# Variants of a minibinder against Campylobacter heptosyltransferase II

The target is ADP-heptose--lipooligosaccharide heptosyltransferase II from Campylobacter.

Target sequence, possibly a single domain: MKLFESAARLILRFKSVRKTQLVTQPIQTVCFFSNTALGDTIFNTPVFRVFRQNFPHIRTVALLNPSTAPLFKTDPNIDEILLYDGKKGGFLRALSQLKKIKPDIVFILHSNEPEATPLAVLSGAKYVFKLPNAGSKFSPFHSNAPEPYGDERYVVLNRLEQLKFVGIKSRDTRLNLYLCDEDFARVDEMLKGCGSRKFIGFQMGASTVSRQWFWQRWRELAGIILERTDAVIVLTGSPAERAMTAQLDEELRSAHVIDAAGKFSLREAAALIARLDVLVTPDTGPLHVAAALRTPTIGLFAVASPVNSNPDFDENIHKFIKKPRTCSPCVGKNCKFQECMLQIEAREVWEMLKEMI

Starting minibinder: GEDKIAFLQTMLEGADSMPEKGATKKEYAEIFDVYYNLMEYFGVTEKDFQDFVKTLSDDEYNRLGKYEDIADNESSRFFRRLLKR

Predicted complex (target, then binder):
């Protein structure tokens, strides 16, 4: 890491990009670096769409993480997908592919370093724009001046603002995913036979423990739903989350509970979310999948801020409950506890949920 | 393979730009140390480098030889040994 960073900075002294606040030259190819987590990649989908709308004939390449890329293979705003997980082992392959493409512009739509800037500059790009870049050791090698994030706002706005460097001004934050009929086949088979009953999704897992809602709160909410409605609870999640969902399913022992965690591909999991009437979820990838598919959501926030990540569009269907952080100072994403999330009561989630089913 | 050749070509392009940017003998020595260290970092072998040399035009080969002759350190001596066709 330190060796690569030092070596790259010396090499980049002899390989420069153009400095500008606005690209005025003709461009043929743009590459968007969006090779981080699922949620971040979904937050970049308005950038892909808005760019395509303004420049329908410019070739658009997306550098995506192999773990997320399948969800975007049908995105009409992307002409080509390159795969890179951001790690040492894939760097030379990513560089080789990018040198063949020879993008005119690279937009680095994430904050990770040290691989992103060297990869973009060494690709031969004329312009490299990166966010955030104030305080970055690589900021001297970007085309844009050092920029911090501004005031707290929906993070998609920060990403769209990068398009100012190609003369685009947009606040169109609508997220996008594009599924095919085949993505729904196994999902619809699992959900058949439920008649006109509502589907309520439970996304129990999150990327960090501090964002997860407490186990007994999920059980309490499930109990209220099963007592007061004929709705079907659908437990969502990755294979890693199956132990958690299987335990809840076993405790509830109800024909109105379907444990779908770990049973679907990434695209099929998105299709499942599209079939829900409401998804109850912390701030994690599935919330943003739901937002992109126009599935109503109840977002659960304590450490995370709904200002940053709850959709700022379709607000009538993307509801949330926010509780204050309980520690001063808060350790943020390094927190190993769910204490702040305990403040969200199952009953208050139910009161909101009953108005949405 | 192809990825390692593309990497080495990129390093040559860097070296080719150094005269235009006024590089000193010390800076040439530093960049060849960096190239050696990056070869180790990415697992680019002596054979990979020799295969790359076979892809060079005569002009590219001569320029690379001249740059390595200017940089007199352990790393440049390593590369000079591998350049012999």
């Amino acid at each position: 890491m330190k060796l690569f960073e030092s070596a790259a900075r010396l090499i980049l002294r002899f390989k420069s990009v153009r400095k500008t606040q606005l690209v005025t030259q003709p461009i043929q190819t743009v590459c968007f670096f969006s090779n981080t987590a699922l949620g971040d990649t979904i937050f970049n989908t308005p950038v892909f769409r808005v760019f395509r709308q303004n420049f329908p004939h410019i070739r658009t390449v997306a550098l995506l993480n192999p773990s997320t890329a399948p969800l975007f293979k049908t995105d009409p705003n992307i002409d080509e997908i390159l795969l890179y997980d951001g790690k040492k082992g894939g760097f030379l392959r990513a560089l080789s592919q990018l040198k063949k493409i020879k993008p005119d512009i690279v937009f680095i739509l994430h904050s990770n370093e040290p691989e992103a800037t060297p990869l973009a500059v060494l690709s031969g790009a004329k312009y490299v724009f990166k966010l955030p870049n104030a305080g970055s050791k690589f900021s001297p090698f970007h085309s844009n001046a050092p920029e911090p994030y501004g005031d707290e706002r929906y993070v998609v706005l920060n990403r769209l603002e990068q398009l100012k460097f190609v003369g685009i001004k947009s606040r169109d934050t609508r997220l996008n995913l594009y599924l095919c009929d085949e993505d729904f086949a196994r999902v619809d088979e699992m959900l058949k036979g439920c008649g006109s009953r509502k589907f309520i999704g439970f996304q129990m897992g999150a990327s960090t423990v501090s964002r997860q809602w407490f186990w007994q709160r999920w059980r309490e909410l499930a109990g209220i739903i099963l007592e007061r409605t004929d709705a079907v609870i659908v437990l969502t999640g990755s294979p890693a989350e199956r132990a958690m969902t299987a335990q809840l399913d076993e405790e509830l022992r109800s024909a109105h509970v379907i444990d779908a965690a770990g049973k679907f591909s990434l695209r099929e999991a998105a299709a499942l979310i599209a079939r829900l009437d409401v998804l109850v979820t912390p701030d994690t990838g599935p919330l943003h999948v739901a937002a992109a598919l126009r599935t109503p959501t109840i977002g659960l926030f304590a450490v995370a801020s709904p200002v940053n990540s709850n959709p700022d569009f379709d607000e009538n269907i993307h509801k949330f409950i926010k509780k204050p952080r309980t520690c001063s100072p808060c350790v943020g994403k390094n927190c190993k506890f769910q204490e702040c999330m305990l403040q969200i009561e199952a009953r208050e989630v139910w009161e909101m949920l009953k108005e949405m089913i | 393979g192809e990825d390692k050749i593309a990497f080495l070509q990129t390093m040559l392009e860097g070296a080719d730009s150094m005269p235009e940017k006024g590089a000193t003998k010390k800076e040439y020595a530093e960049i060849f140390d960096v190239y050696y260290n990056l070869m180790e970092y990415f697992g680019v072998t002596e054979k990979d480098f020799q295969d790359f040399v076979k892809t060079l035009s005569d002009d590219e080969y001569n320029r690379l030889g001249k740059y390595e002759d200017i940089a007199d350190n352990e790393s440049s001596r390593f590369f000079r040994r591998l350049l012999k066709r």

All structures and outcomes here are computed predictions, not measurements from an assay.

## Trial 1: D3Q

Swapped into the starting design, which serves as the first reference, D3Q impairs predicted binding. Binder D3, in helix 1, rests against target L92 and R93, whereas the glutamine variant cannot be placed on the target with confidence. Removing a negative charge beside an arginine is a plausible cause. The mutation is dropped.

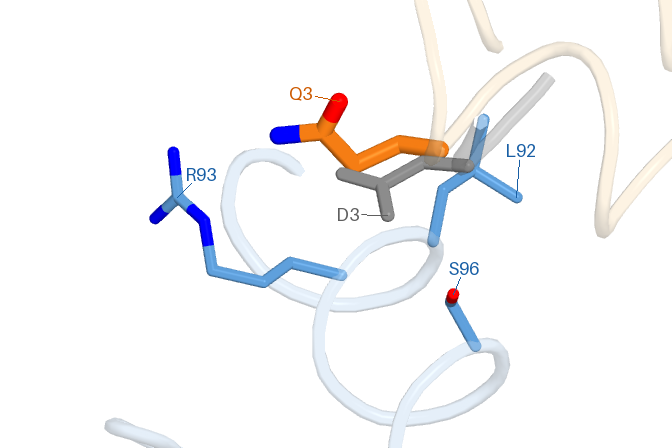
D3Q near target L92, R93 and S96, with the old side chain in gray, the new one in orange and target residues in blue. Each close-up shows one of several predicted models, with close polar atoms joined by dashes; only those that persist from model to model count as bonds in the text.

## Trial 2: K4E

The mutation under evaluation is K4E, and the result is a looser predicted binder than the reference. Binder K4, in helix 1, only grazes target L92, yet reversing its charge leaves no reliable model of the complex. So slight a contact does not explain the loss. The starting design remains the reference.

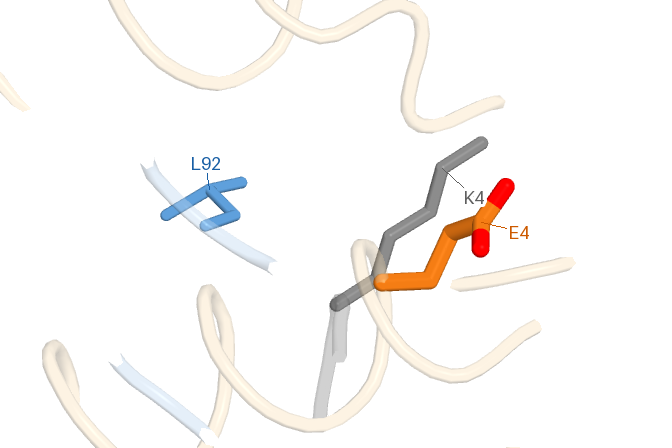
K4E beside target L92.

## Trial 3: M11L and V44K

If the binder acquires M11L and V44K, the complex is expected to be less stable. Binder M11, in helix 1, lies against target I11, while V44, in a loop, brushes target L92. The variant's binding position is uncertain. A branched leucine may fit less well than the flexible methionine, or lysine may be unwelcome beside a nonpolar residue, but the two effects cannot be separated. Neither mutation is kept.

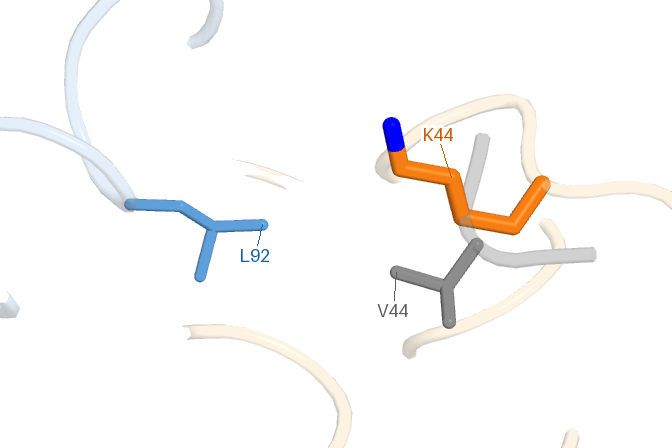
V44K beside target L92.

## Trial 4: K4E and F78Y

For K4E with F78Y, the prediction is that binding is sharply up. Binder E4 grazes target L92 just as lysine does, and position 78, in helix 5, makes no consistent target contact with either ring. Elsewhere, binder I31 loses its contact with target I11.

These contacts do not explain the gain. Since K4E alone is unfavorable, the comparison points to F78Y, acting by itself or together with E4. The added hydroxyl might influence the binder's own fold, though that is conjecture. Both mutations enter the new reference.

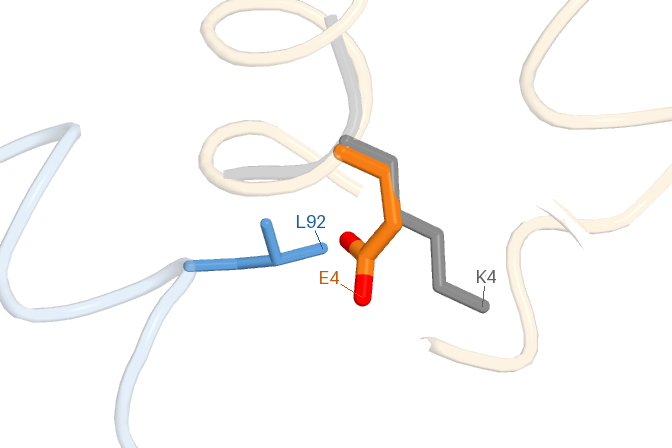
K4E, from the variant that also carries F78Y, beside target L92.

## Trial 5: E2G and F42L

Introduced into the reference, E2G and F42L severely impair modelled binding. Binder E2, in helix 1, forms a salt bridge with target K100, and F42, in helix 2, nestles among target F4, K88, F91 and L92. No dependable arrangement emerges for the variant. Glycine removes the charge and tends to loosen a helix, while leucine offers less surface to a partly aromatic cluster. Either could be responsible, and both are discarded.

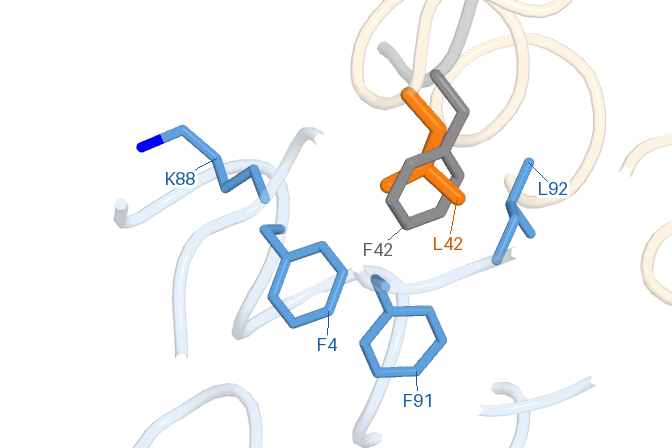
F42L among target F4, K88, F91 and L92.

## Trial 6: D3P

This trial evaluates D3P, which gives a looser predicted binder than the reference. In the current reference, binder D3 touches target L92, R93 and S96, with a salt bridge to R93 and a hydrogen bond to S96. Proline keeps the packing against L92 and R93 but makes neither polar interaction. Together with D3Q, this suggests that the site favors a carboxylate over packing alone. D3 stays.

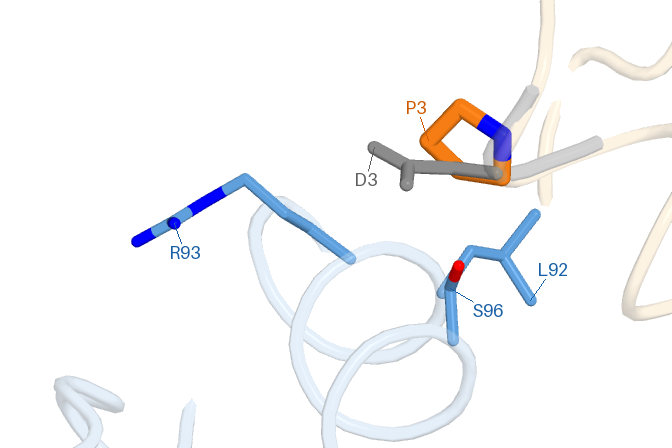
D3P near target L92, R93 and S96.

## Trial 7: N37I and V44Y

Should the binder take on N37I and V44Y, the complex is predicted to be far less stable. Binder N37, in helix 2, has only a glancing contact with target L3, as loop residue V44 does with target L92. Larger hydrophobic groups might seem suited to these leucines, but the variant has no trustworthy placement, and the old contacts do not account for so large a loss. The reference is unchanged.

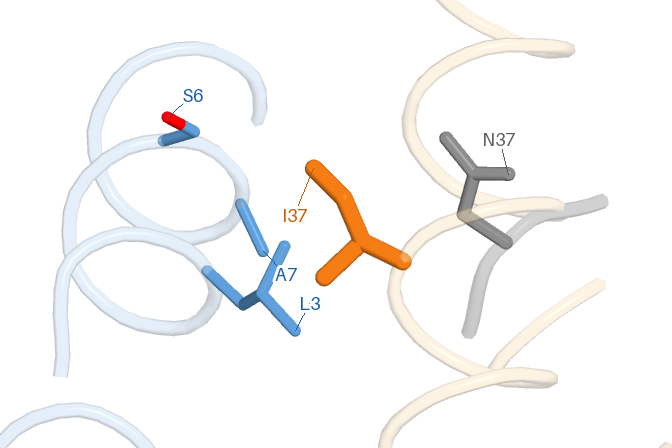
N37I near target L3, S6 and A7.

## Trial 8: T10M and I31W

The call for T10M with I31W is that computed binding is down. Binder T10, in helix 1, touches target K99 and L122 and forms a hydrogen bond to K99. Methionine retains the packing and reaches target L95 but gives up the bond. In helix 2, binder I31 contacts target L10 and F14, whereas tryptophan contacts I11 and F14.

Meanwhile, binder D3 and A6 lose their packing against target S96, and binder M11 loses target I11. The bulkier side chains may gain local contacts at the expense of the seating of helix 1. Neither is carried forward.

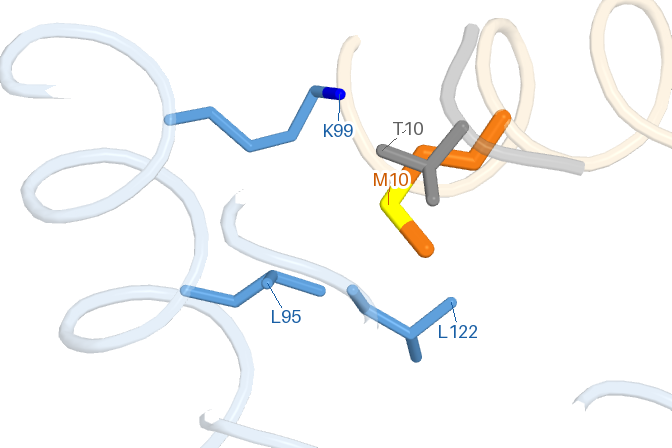
T10M near target L95, K99 and L122.

## Trial 9: T10V and G14V

Placed in helix 1 of the reference, T10V and G14V greatly weaken predicted binding. Binder V10 loses threonine's contacts with target K99 and L122 and merely skims L95. Binder V14 meets target I11, where glycine only brushes target F14.

Binder Y41 gains a hydrogen bond to target E115, but D3 parts from target S96 and M11 from target I11. Such scattered changes suggest that the whole binder shifts, although neither valine can be singled out as the cause. The reference stands.

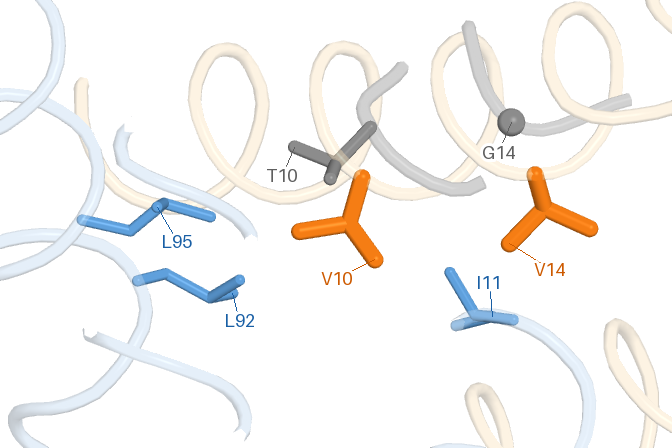
T10V and G14V near target I11, L92 and L95, with the old binder laid onto the new pose.

## Trial 10: M18A and P19K

Under evaluation are M18A and P19K, both in helix 1, and the resulting binder is predicted to be much tighter than the reference. Binder A18 still touches target F14 despite its smaller size, and position 19 has no persistent target contact before or after. Further along the helix, binder E2 gains packing against target K100, and A6 and Q9 against target K99. Lost are the hydrogen bond from binder T10 to K99 and the contacts of binder M11 with target I11 and binder I31 with target L10.

Alanine favors helices, and replacing proline restores a backbone amide hydrogen, so helix 1 may settle differently. The credit belongs to the pair, and both join the reference.

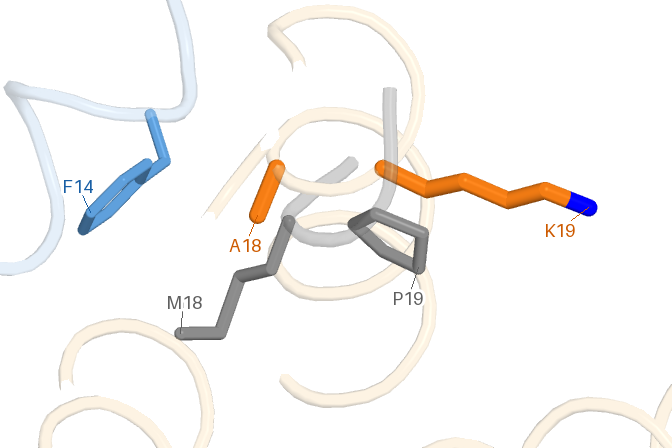
M18A and P19K near target F14.

## Trial 11: G14T

Assuming the binder acquires G14T, the modelled complex is more stable. Where binder G14 hardly reaches target F14, threonine sits against target I11, probably filling a small gap beside helix 1. The similarly sized valine reaches I11 too, so its poor showing in trial 9 may reflect the accompanying T10V, the earlier background or its lack of a hydroxyl. G14T is carried forward.

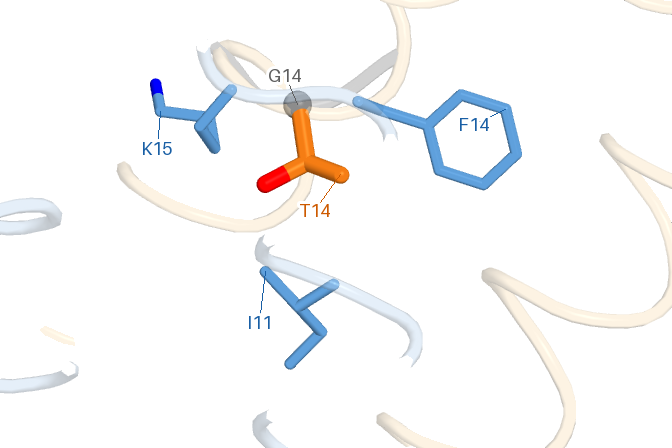
G14T near target I11, F14 and K15.

## Trial 12: K21Q

For K21Q, predicted binding is essentially flat. Binder K21, in helix 1, lies against target F14 and forms hydrogen bonds to target S16 and the backbone of R13. Glutamine keeps the packing and bonds to the backbone of F14 instead. One polar arrangement appears to substitute for the other, and the reference retains K21.

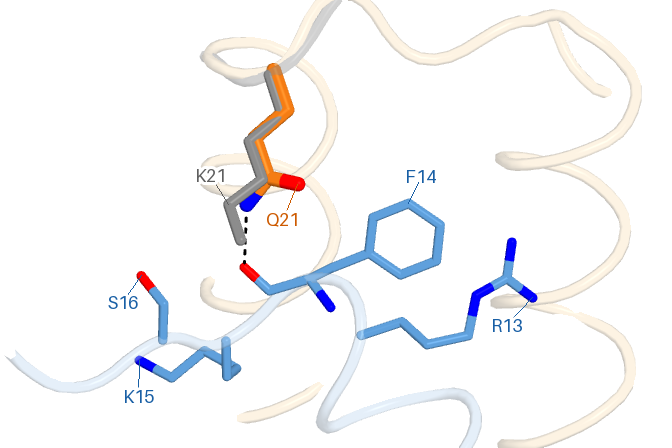
K21Q near target R13, F14, K15 and S16.

## Trial 13: T14F

Swapped into the reference, T14F strongly impairs computed binding. Binder T14 touches only target I11, while phenylalanine spreads across target I11, L12, F14, K15 and L122. At the same time, binder Q9 loses target K99, binder K21 loses its packing against target F14, and the salt bridge between binder E27 and target R13 breaks. The ring probably acts as a wedge in a space suited to something smaller. T14 stays.

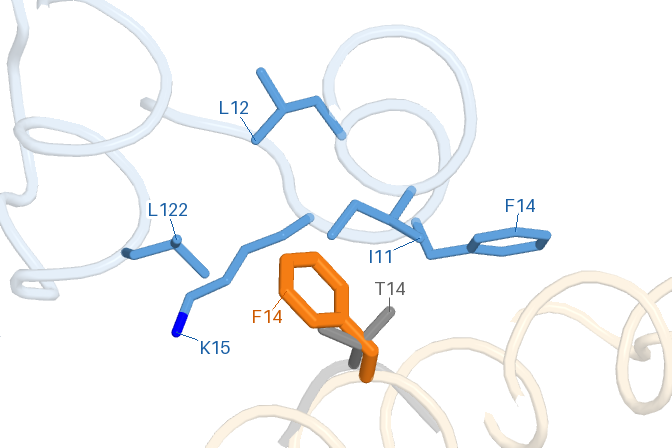
Binder mutation T14F among target I11, L12, F14, K15 and L122.

## The best design and what the target favors

The best design is the variant from trial 11, which carries K4E, G14T, M18A, P19K and F78Y. Its interface is modelled with confidence, and its predicted binding is far better than that of the starting design.

Final sequence: GEDEIAFLQTMLETADSAKEKGATKKEYAEIFDVYYNLMEYFGVTEKDFQDFVKTLSDDEYNRLGKYEDIADNESSRYFRRLLKR

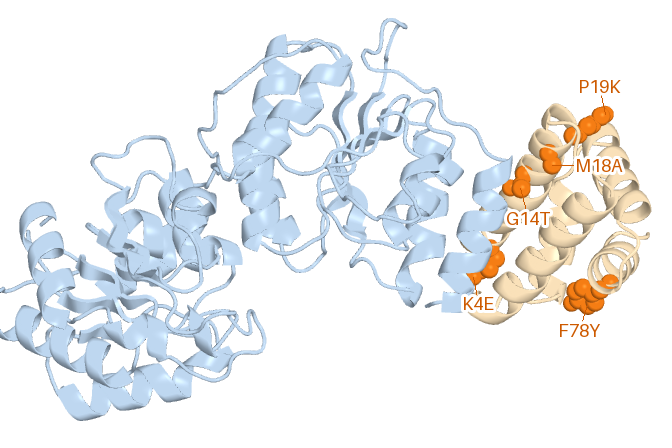
The whole final complex, with the target in pale blue, the binder in pale orange and the side chains that differ from the start as orange spheres.

The predictions favor a binder that covers the target's nonpolar surface with two helices and pairs acidic side chains with the basic residues around it. On helix 2, binder I31, V34, Y35 and L38 together cover target A7, L10, I11 and F14, while the aromatic Y41 and F42 engage the patch formed by target F4, K88, F91 and L92. Binder E2, D3 and E13 form salt bridges with target K100, R93 and K99 respectively, and binder E27 and E30 both pair with target R13. Of these positions, only 3 is varied alone, and aspartate is preferred there to glutamine or proline.

Along helix 1, the favored pattern is threonine at 10, a modest side chain such as threonine at 14, alanine at 18 together with lysine at 19, and a long hydrogen-bond donor, lysine or glutamine, at 21. Away from the interface, tyrosine is favored at 78, at least alongside E4.

The predictions discourage a large ring at 14, K4E on its own, and the paired mutations that alter E2 and F42, M11 and V44, or N37 and V44. They also caution against adding local packing at the cost of established contacts elsewhere, as happens in both variants that replace T10.